Side-chain swaps in a minibinder against a Porphyromonas DUF2693 domain-containing protein

Target sequence: MSKTNRIRLSEVMSKAWYLFRTYGTTFSNALKRAWAWFKLRTQMQAGVVEFWFTKSDGTQRQAFGTLRSDLIGEVKGGERKHYEHLQTYWDTEKQDFRCFKLINLAI

Starting binder, 77 residues: MKIDDKLIEKIKKLYENKDYAELLKIFFEEFSMEEIIEIYDYGDKKYGSSSDEQAKFMKDFKDMYDKAAEEGIYDLN

Backbone model:
Amino acid sequence: MSKTNRIRLSEVMSKAWYLFRTYGTTFSNALKRAWAWFKLRTQMQAGVVEFWFTKSDGTQRQAFGTLRSDLIGEVKGGERKHYEHLQTYWDTEKQDFRCFKLINLAI
Amino acid sequence: MKIDDKLIEKIKKLYENKDYAELLKIFFEEFSMEEIIEIYDYGDKKYGSSSDEQAKFMKDFKDMYDKAAEEGIYDLN
Repeated sequence: MSKTNRIRLSEVMSKAWYLFRTYGTTFSNALKRAWAWFKLRTQMQAGVVEFWFTKSDGTQRQAFGTLRSDLIGEVKGGERKHYEHLQTYWDTEKQDFRCFKLINLAI
Repeated sequence: MKIDDKLIEKIKKLYENKDYAELLKIFFEEFSMEEIIEIYDYGDKKYGSSSDEQAKFMKDFKDMYDKAAEEGIYDLN
């Protein structure tokens, strides 16, 4: 419990600070989005998760994604960069890696 | 837990007195993430969402957190 809570708080607060600074939102909104992201990432590490995010054109996209290594298919190309504003996931329908902006995750 | 003016004033006084160890302890050990979000939402509504005070508080909180993680008090691992 306390160790898990410390891990949650530390990572969530760090991400919330990033979103707060980057997008000029209220800190409470940044924290809500960071928490939603943390929960989604944790769930994707355990299996395939259905979630939604807003695309650049303003429309919502439904996705089925995972980060569990045994569910990830053939990896194309080389090493991928990790960007602080993006979450990369294996899209089980598209059978390829996709990403979304953390600020655009539907909550 | 009850999110109210009394709790917010307690948190504010801990911050003003630079009692960062106690502040981190209650956030890390006594509140769920949902409660922490409610605390910040309540504070945003009471004190305004973009105030210089809020920005300073959030920077100081991040610095407190980074220091505690460095010292191993609230390790990420």

The site on the target, a DUF2693 domain-containing protein from Porphyromonas, was a largely helical surface rich in nonpolar side chains. Binder helix 2 met target Arg6 and Leu9, helix 3 covered target Phe27, Ser28, Leu31, Lys32 and Trp35, and helix 4 ran along target Ser10, Met13, Trp17 and Phe20. All structures and effects described here were computed, and none was checked by experiment.

Each design made two swaps in the template, the best binder up to that point.

M33P/E34R replaced binder Met33, which lay against target Leu9, Val12, Leu31 and Trp35, and binder Glu34, which hydrogen-bonded to that tryptophan. Predicted affinity decreased, and the binder could not be placed reliably. Proline may have covered the nonpolar patch poorly, while arginine could not accept the hydrogen bond.

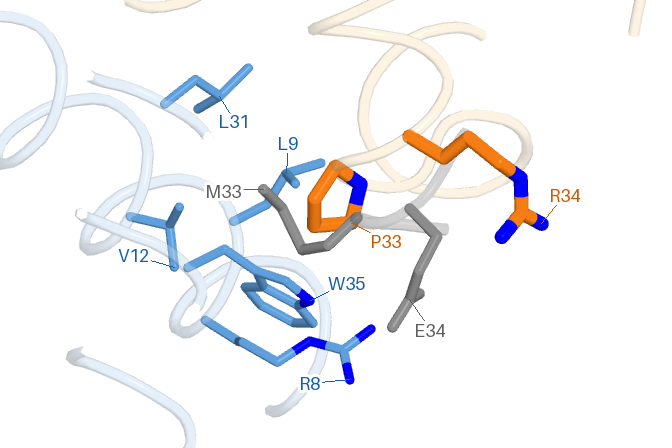
M33P/E34R beside target Leu9, Val12, Leu31 and Trp35, with old side chains gray, new ones orange and target residues blue. Dashes in these pictures mark polar contacts in a single prediction; some don't hold up in repeat predictions, and the text doesn't count them.

M33D/F61W changed the same methionine along with binder Phe61, a neighbour of target Met13. This design was predicted to bind worse and gave no dependable structure. Burying a carboxylate among nonpolar groups was a plausible cost, although the bulkier tryptophan may have contributed.

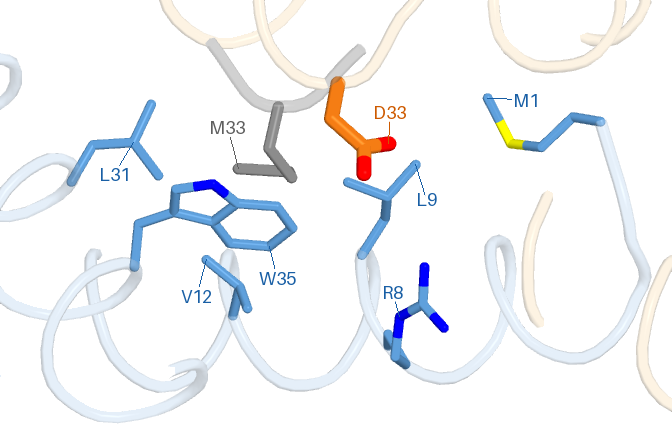
M33D with target Leu9, Val12, Leu31 and Trp35.

In E29S/K62Q, binder Glu29 had no regular partner, whereas Lys62 rested on target Trp17. The modelled interaction got weaker and its geometry was uncertain. Lysine can lay its chain and charge against an aromatic ring, but the loss could not be assigned to either swap.

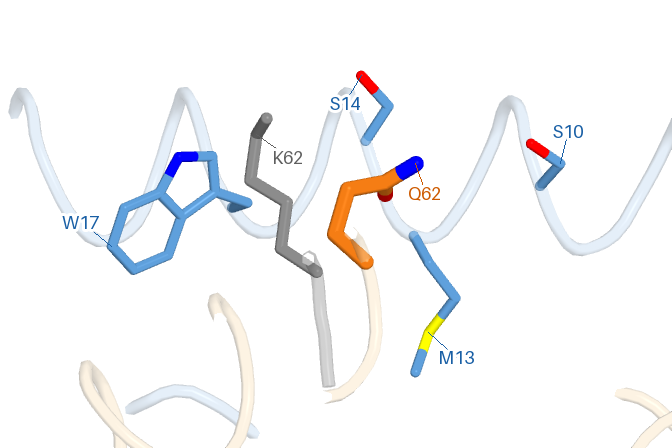
K62Q with target Met13, Ser14 and Trp17.

E34S/S49W altered the glutamate bonded to target Trp35 and a binder loop serine touching target Thr26. The pair was predicted to weaken binding, and no clear arrangement emerged. Serine may have been too short to reach the indole, or tryptophan too large for the loop.

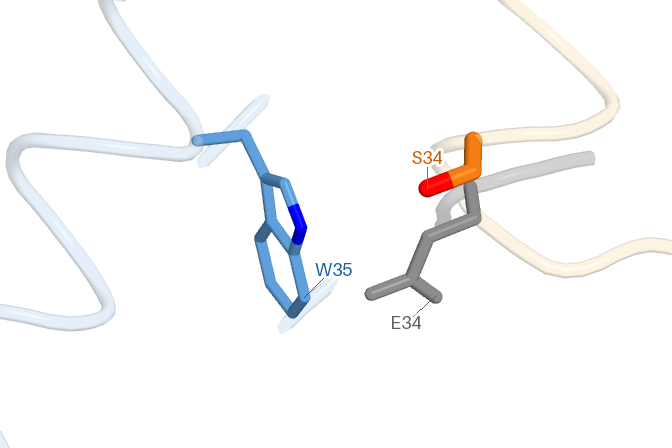
E34S with target Trp35.

D41T/D44T replaced binder Asp41, salt-bridged to target Lys32, and binder Asp44, hydrogen-bonded to the backbone and side chain of target Ser28. Predicted affinity fell, leaving the new contacts unresolved. Neutral, branched threonines probably could not reproduce the carboxylates' interactions.

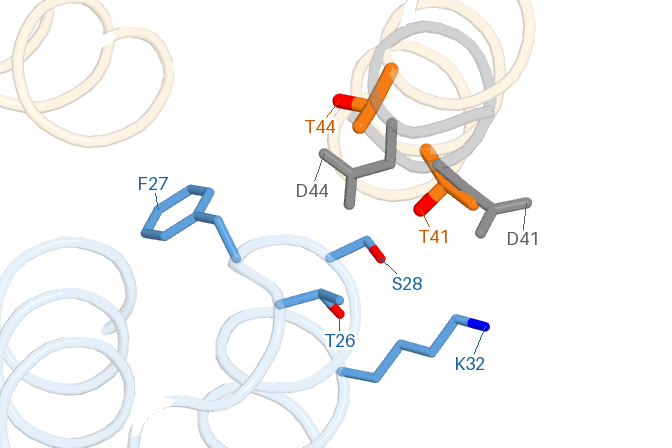
D41T/D44T with target Ser28 and Lys32.

A55F/Y65M changed binder Ala55, beside target Phe20, and binder Tyr65, beside target Ser10. The modelled interface improved, and this design became the template. Phe55 reached target Trp17, Phe20 and Arg21, Met65 spread over target Leu9, Ser10 and Met13, and binder Ile36 picked up target Leu9. Flexible methionine plausibly suited this mostly nonpolar stretch, though its effect was not isolated.

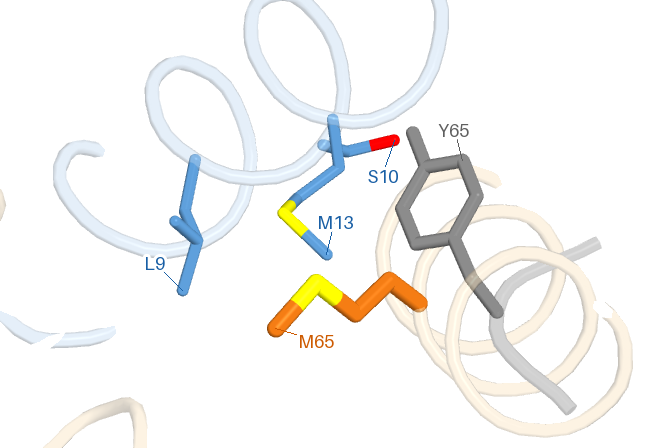
Y65M with target Leu9, Ser10 and Met13.

F28A/F55A removed the new ring at 55 and that of binder Phe28, which contacted target Arg6 and Leu9 and made a backbone hydrogen bond to target Asn5. Predicted affinity was essentially unchanged, so the template stayed. Ala28 kept target Asn5 and Arg6, and Ala55 kept target Phe20, suggesting that neither ring was essential.

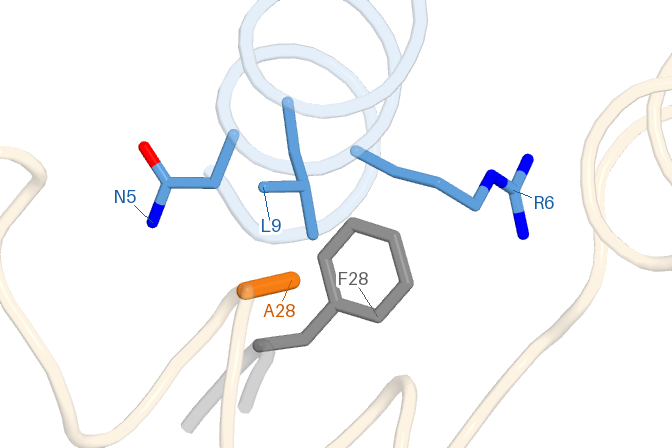
F28A with target Asn5, Arg6 and Leu9.

F28Y/F57A added a hydroxyl to the same Phe28 and trimmed binder Phe57, which had no lasting target contact. The design was predicted to bind better and was carried forward. Tyr28 retained target Arg6 and Leu9 and hydrogen-bonded to the Arg6 backbone, while Ala57 stayed off the interface. Binder Asp41 regained its salt bridge with target Lys32, and binder Ser50 met target Phe20. With other contacts lapsing, a small repositioning by either swap may have been responsible.

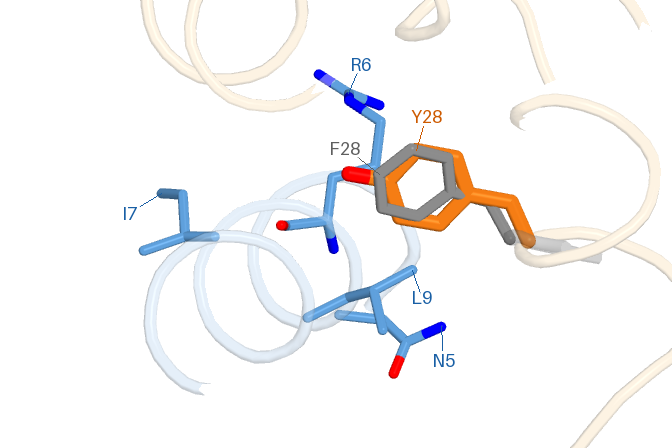
F28Y with target Asn5, Arg6 and Leu9.

Y28Q/K62N exchanged that tyrosine and binder Lys62, then lying on target Ser14 and Trp17. The modelled interaction was about as strong as before, and the template was kept. Gln28 touched only target Leu9, and Asn62 only target Trp17. Binder Asp41 also lost its salt bridge, so these particular contacts appeared dispensable.

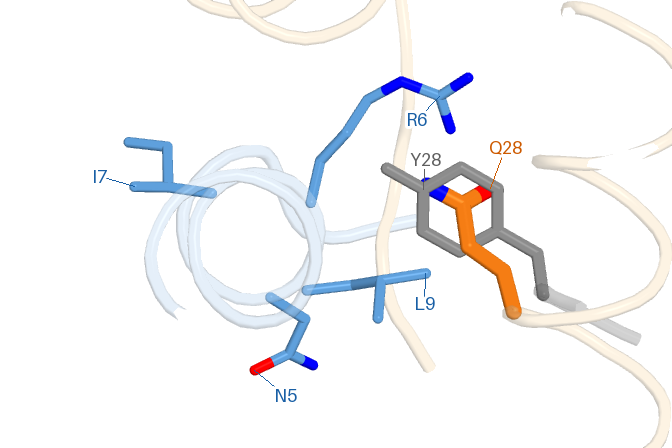
Y28Q with target Arg6 and Leu9.

I37V/D44P shortened binder Ile37, seated among target Leu31, Lys32 and Trp35, and replaced the aspartate holding target Ser28. Predicted affinity decreased sharply, with no trustworthy placement of the binder. Proline removed the hydrogen-bonding carboxylate and may have distorted helix 3, while valine offered less nonpolar surface.

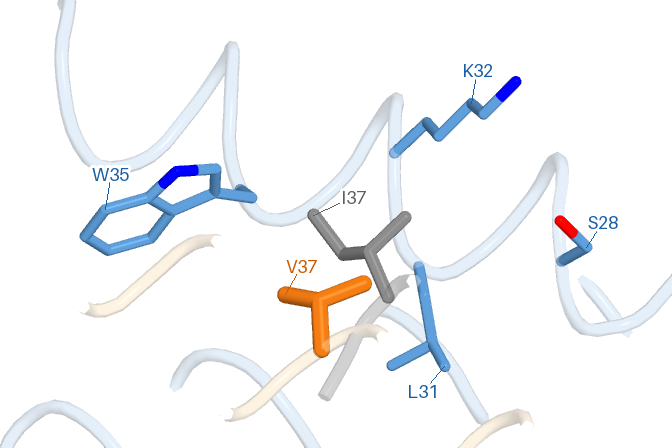
I37V with target Leu31, Lys32 and Trp35.

I36G/D66H involved binder Ile36, against target Leu9, and binder Asp66, hydrogen-bonded to target Ser10 and Ser14. The modelled interface deteriorated severely, and its contacts could not be read with confidence. Glycine probably cost both packing and helix stability, and histidine may have fitted the two serines poorly.

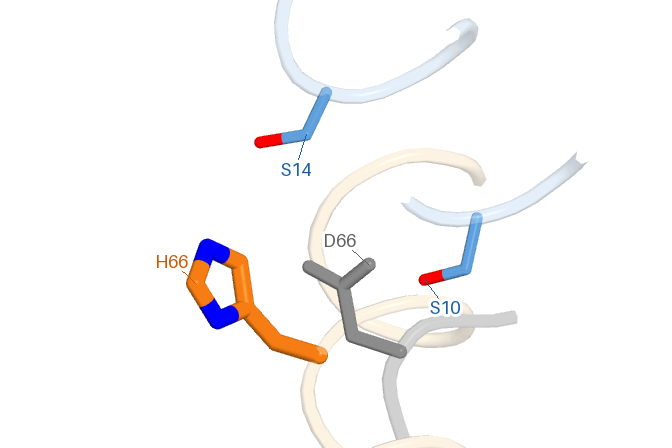
D66H with target Ser10 and Ser14.

I37V/K59V again shortened the isoleucine next to target Trp35, this time also changing binder Lys59, which lay along target Trp17. The design was predicted to bind far worse. Val37 held target Leu31 and Lys32 but no longer reached Trp35, and Val59 had no consistent partner. Each swap thus gave up a contact with a target tryptophan, a likely reason for the decline, though their shares were unknown.

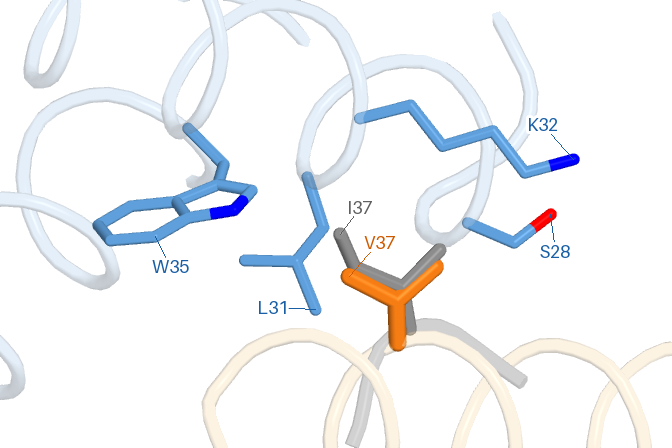
I37V with target Ser28, Leu31, Lys32 and Trp35.

E34W/A69Y put aromatic rings in place of binder Glu34, the partner of target Trp35, and binder Ala69, which only grazed target Ser10. The modelled interaction became much weaker, without a settled binding mode. The missing hydrogen-bond acceptor or crowding by either ring could have explained this.

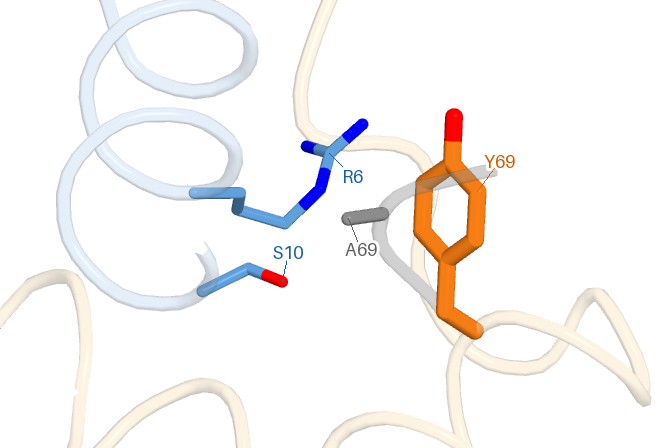
A69Y laid onto the template's pose, with target Arg6 and Ser10.

D44W/K59V replaced the binder's aspartate at target Ser28 and its lysine at target Trp17. These swaps were predicted to weaken binding greatly, and the complex was poorly defined. Tryptophan probably could not stand in for a compact hydrogen-bond acceptor, and valine may again have fallen short of target Trp17.

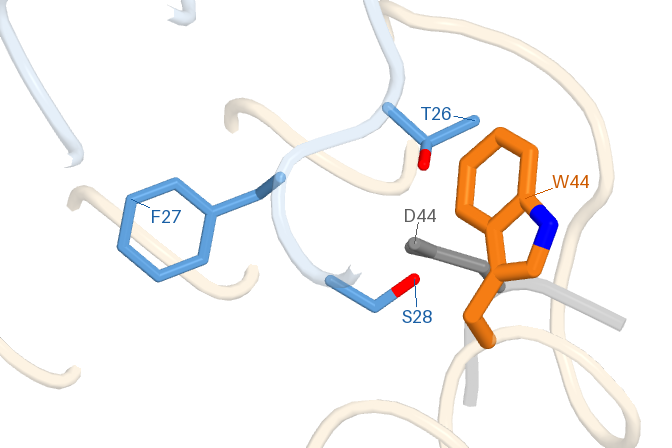
D44W with target Thr26, Phe27 and Ser28.

E34A/K62Q changed the glutamate bonded to target Trp35 and the lysine on target Ser14 and Trp17. Predicted affinity decreased. Ala34 no longer engaged the target, whereas Gln62 kept both neighbours and added target Met13. The lost hydrogen bond seemed the likelier cause, although glutamine at 62 had also featured in an earlier decline.

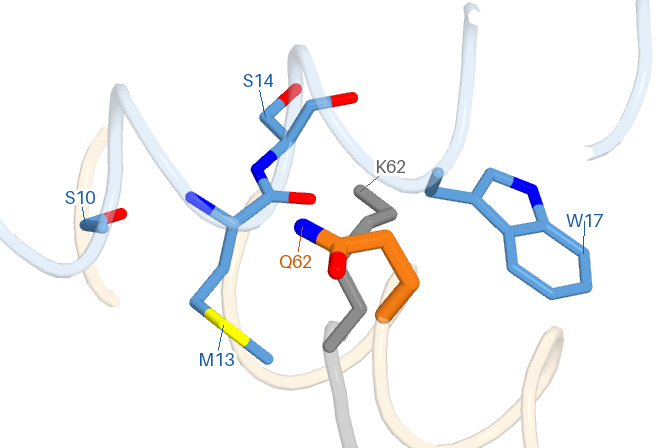
K62Q with target Ser10, Met13, Ser14 and Trp17.

E34L/D44A substituted nonpolar side chains for the binder carboxylates facing target Trp35 and Ser28. A large drop in predicted affinity followed, and no reliable complex was obtained. Neither new side chain could hydrogen-bond, so helix 3 may have lost a polar anchor near each end.

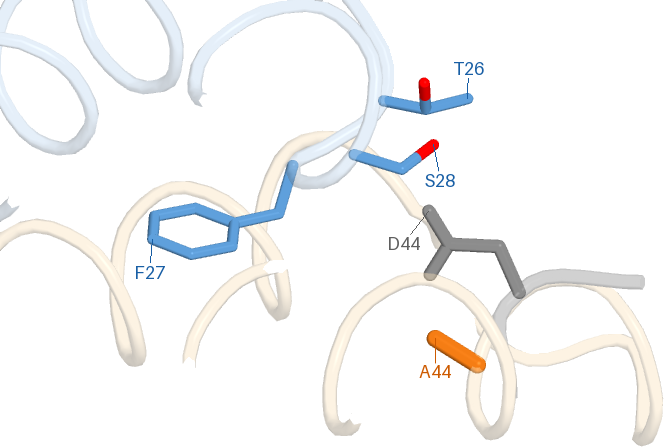
D44A laid onto the template's pose, with target Thr26, Phe27 and Ser28.

S50T/F55A altered binder Ser50 and Phe55, both touching target Phe20, the latter also target Trp17. The pair was predicted to strengthen binding and entered the template. Thr50 and Ala55 both contacted target Phe20, and binder Tyr28 added target Asn5. Threonine's extra methyl may have suited the target ring once its bulky neighbour was gone, but the contacts did not clearly explain the gain.

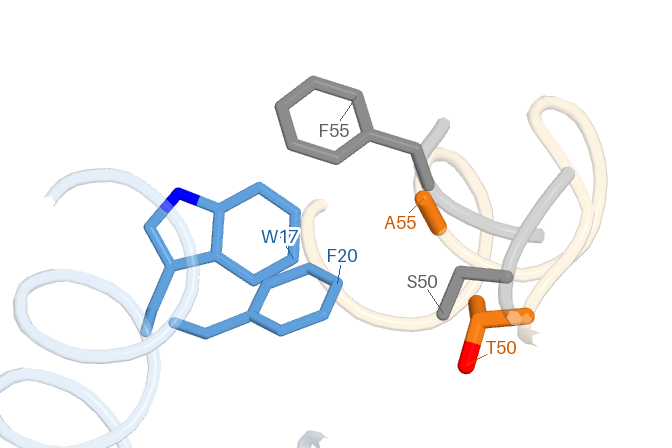
S50T/F55A with target Trp17 and Phe20.

Y28A/A69L shrank binder Tyr28, in contact with target Asn5, Arg6 and Leu9, and enlarged binder Ala69, which scarcely reached target Arg6 and Ser10. Predicted affinity increased, and both swaps were kept. Ala28 touched target Arg6 and bonded through its backbone to target Asn5, while Leu69 met target Ile7. Target Arg6 also gained packing from binder Leu24 and a salt bridge with binder Glu29, and binder Tyr74 reached target Lys3. Together the swaps may have let the binder close around the target's N-terminal helix.

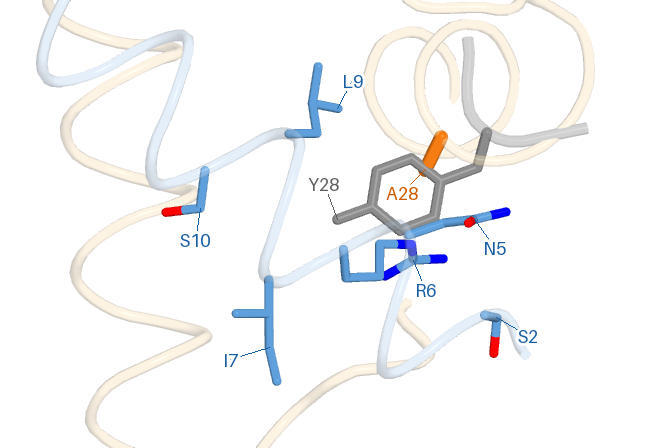
Y28A with target Asn5, Arg6, Ile7 and Leu9.

This design was the best overall. It carried F28A/S50T/F57A/Y65M/A69L relative to the start, had a confidently modelled interface and was predicted to bind far better.

Final sequence: MKIDDKLIEKIKKLYENKDYAELLKIFAEEFSMEEIIEIYDYGDKKYGSTSDEQAKAMKDFKDMMDKALEEGIYDLN

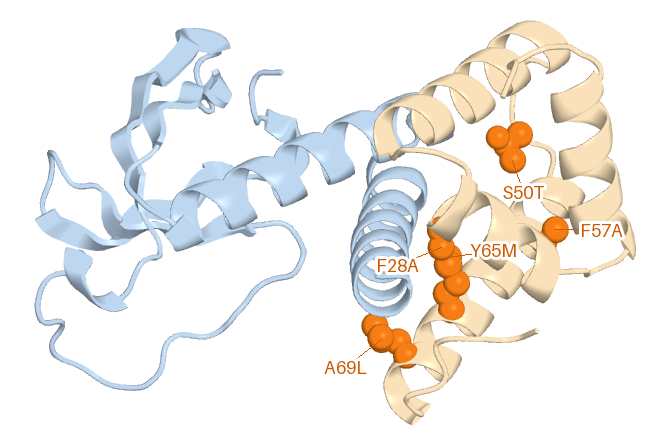
The whole final complex, with the target pale blue, the binder pale orange and side chains that differ from the start as orange spheres.

The predictions favored a nonpolar centre flanked by hydrogen bonds. On binder helix 3, this meant Met33, Ile37 and Tyr40 over the patch around target Leu31, with carboxylates at 34 and 44 for target Trp35 and Ser28. On helix 4, it meant a long side chain such as Lys59 against target Trp17, with aliphatic Met65 and Leu69 covering target Leu9, Met13 and Ile7. Alanine sufficed at binder positions 28 and 55, and threonine at 50 suited target Phe20.

Since swaps came in pairs, these preferences remained inferences. The predictions disfavored designs with proline or aspartate at binder position 33, glycine at 36, valine at 37 or 59, or no carboxylate at 34 or 44. Added aromatic bulk at 49, 61 or 69 likewise appeared only in designs predicted to bind worse.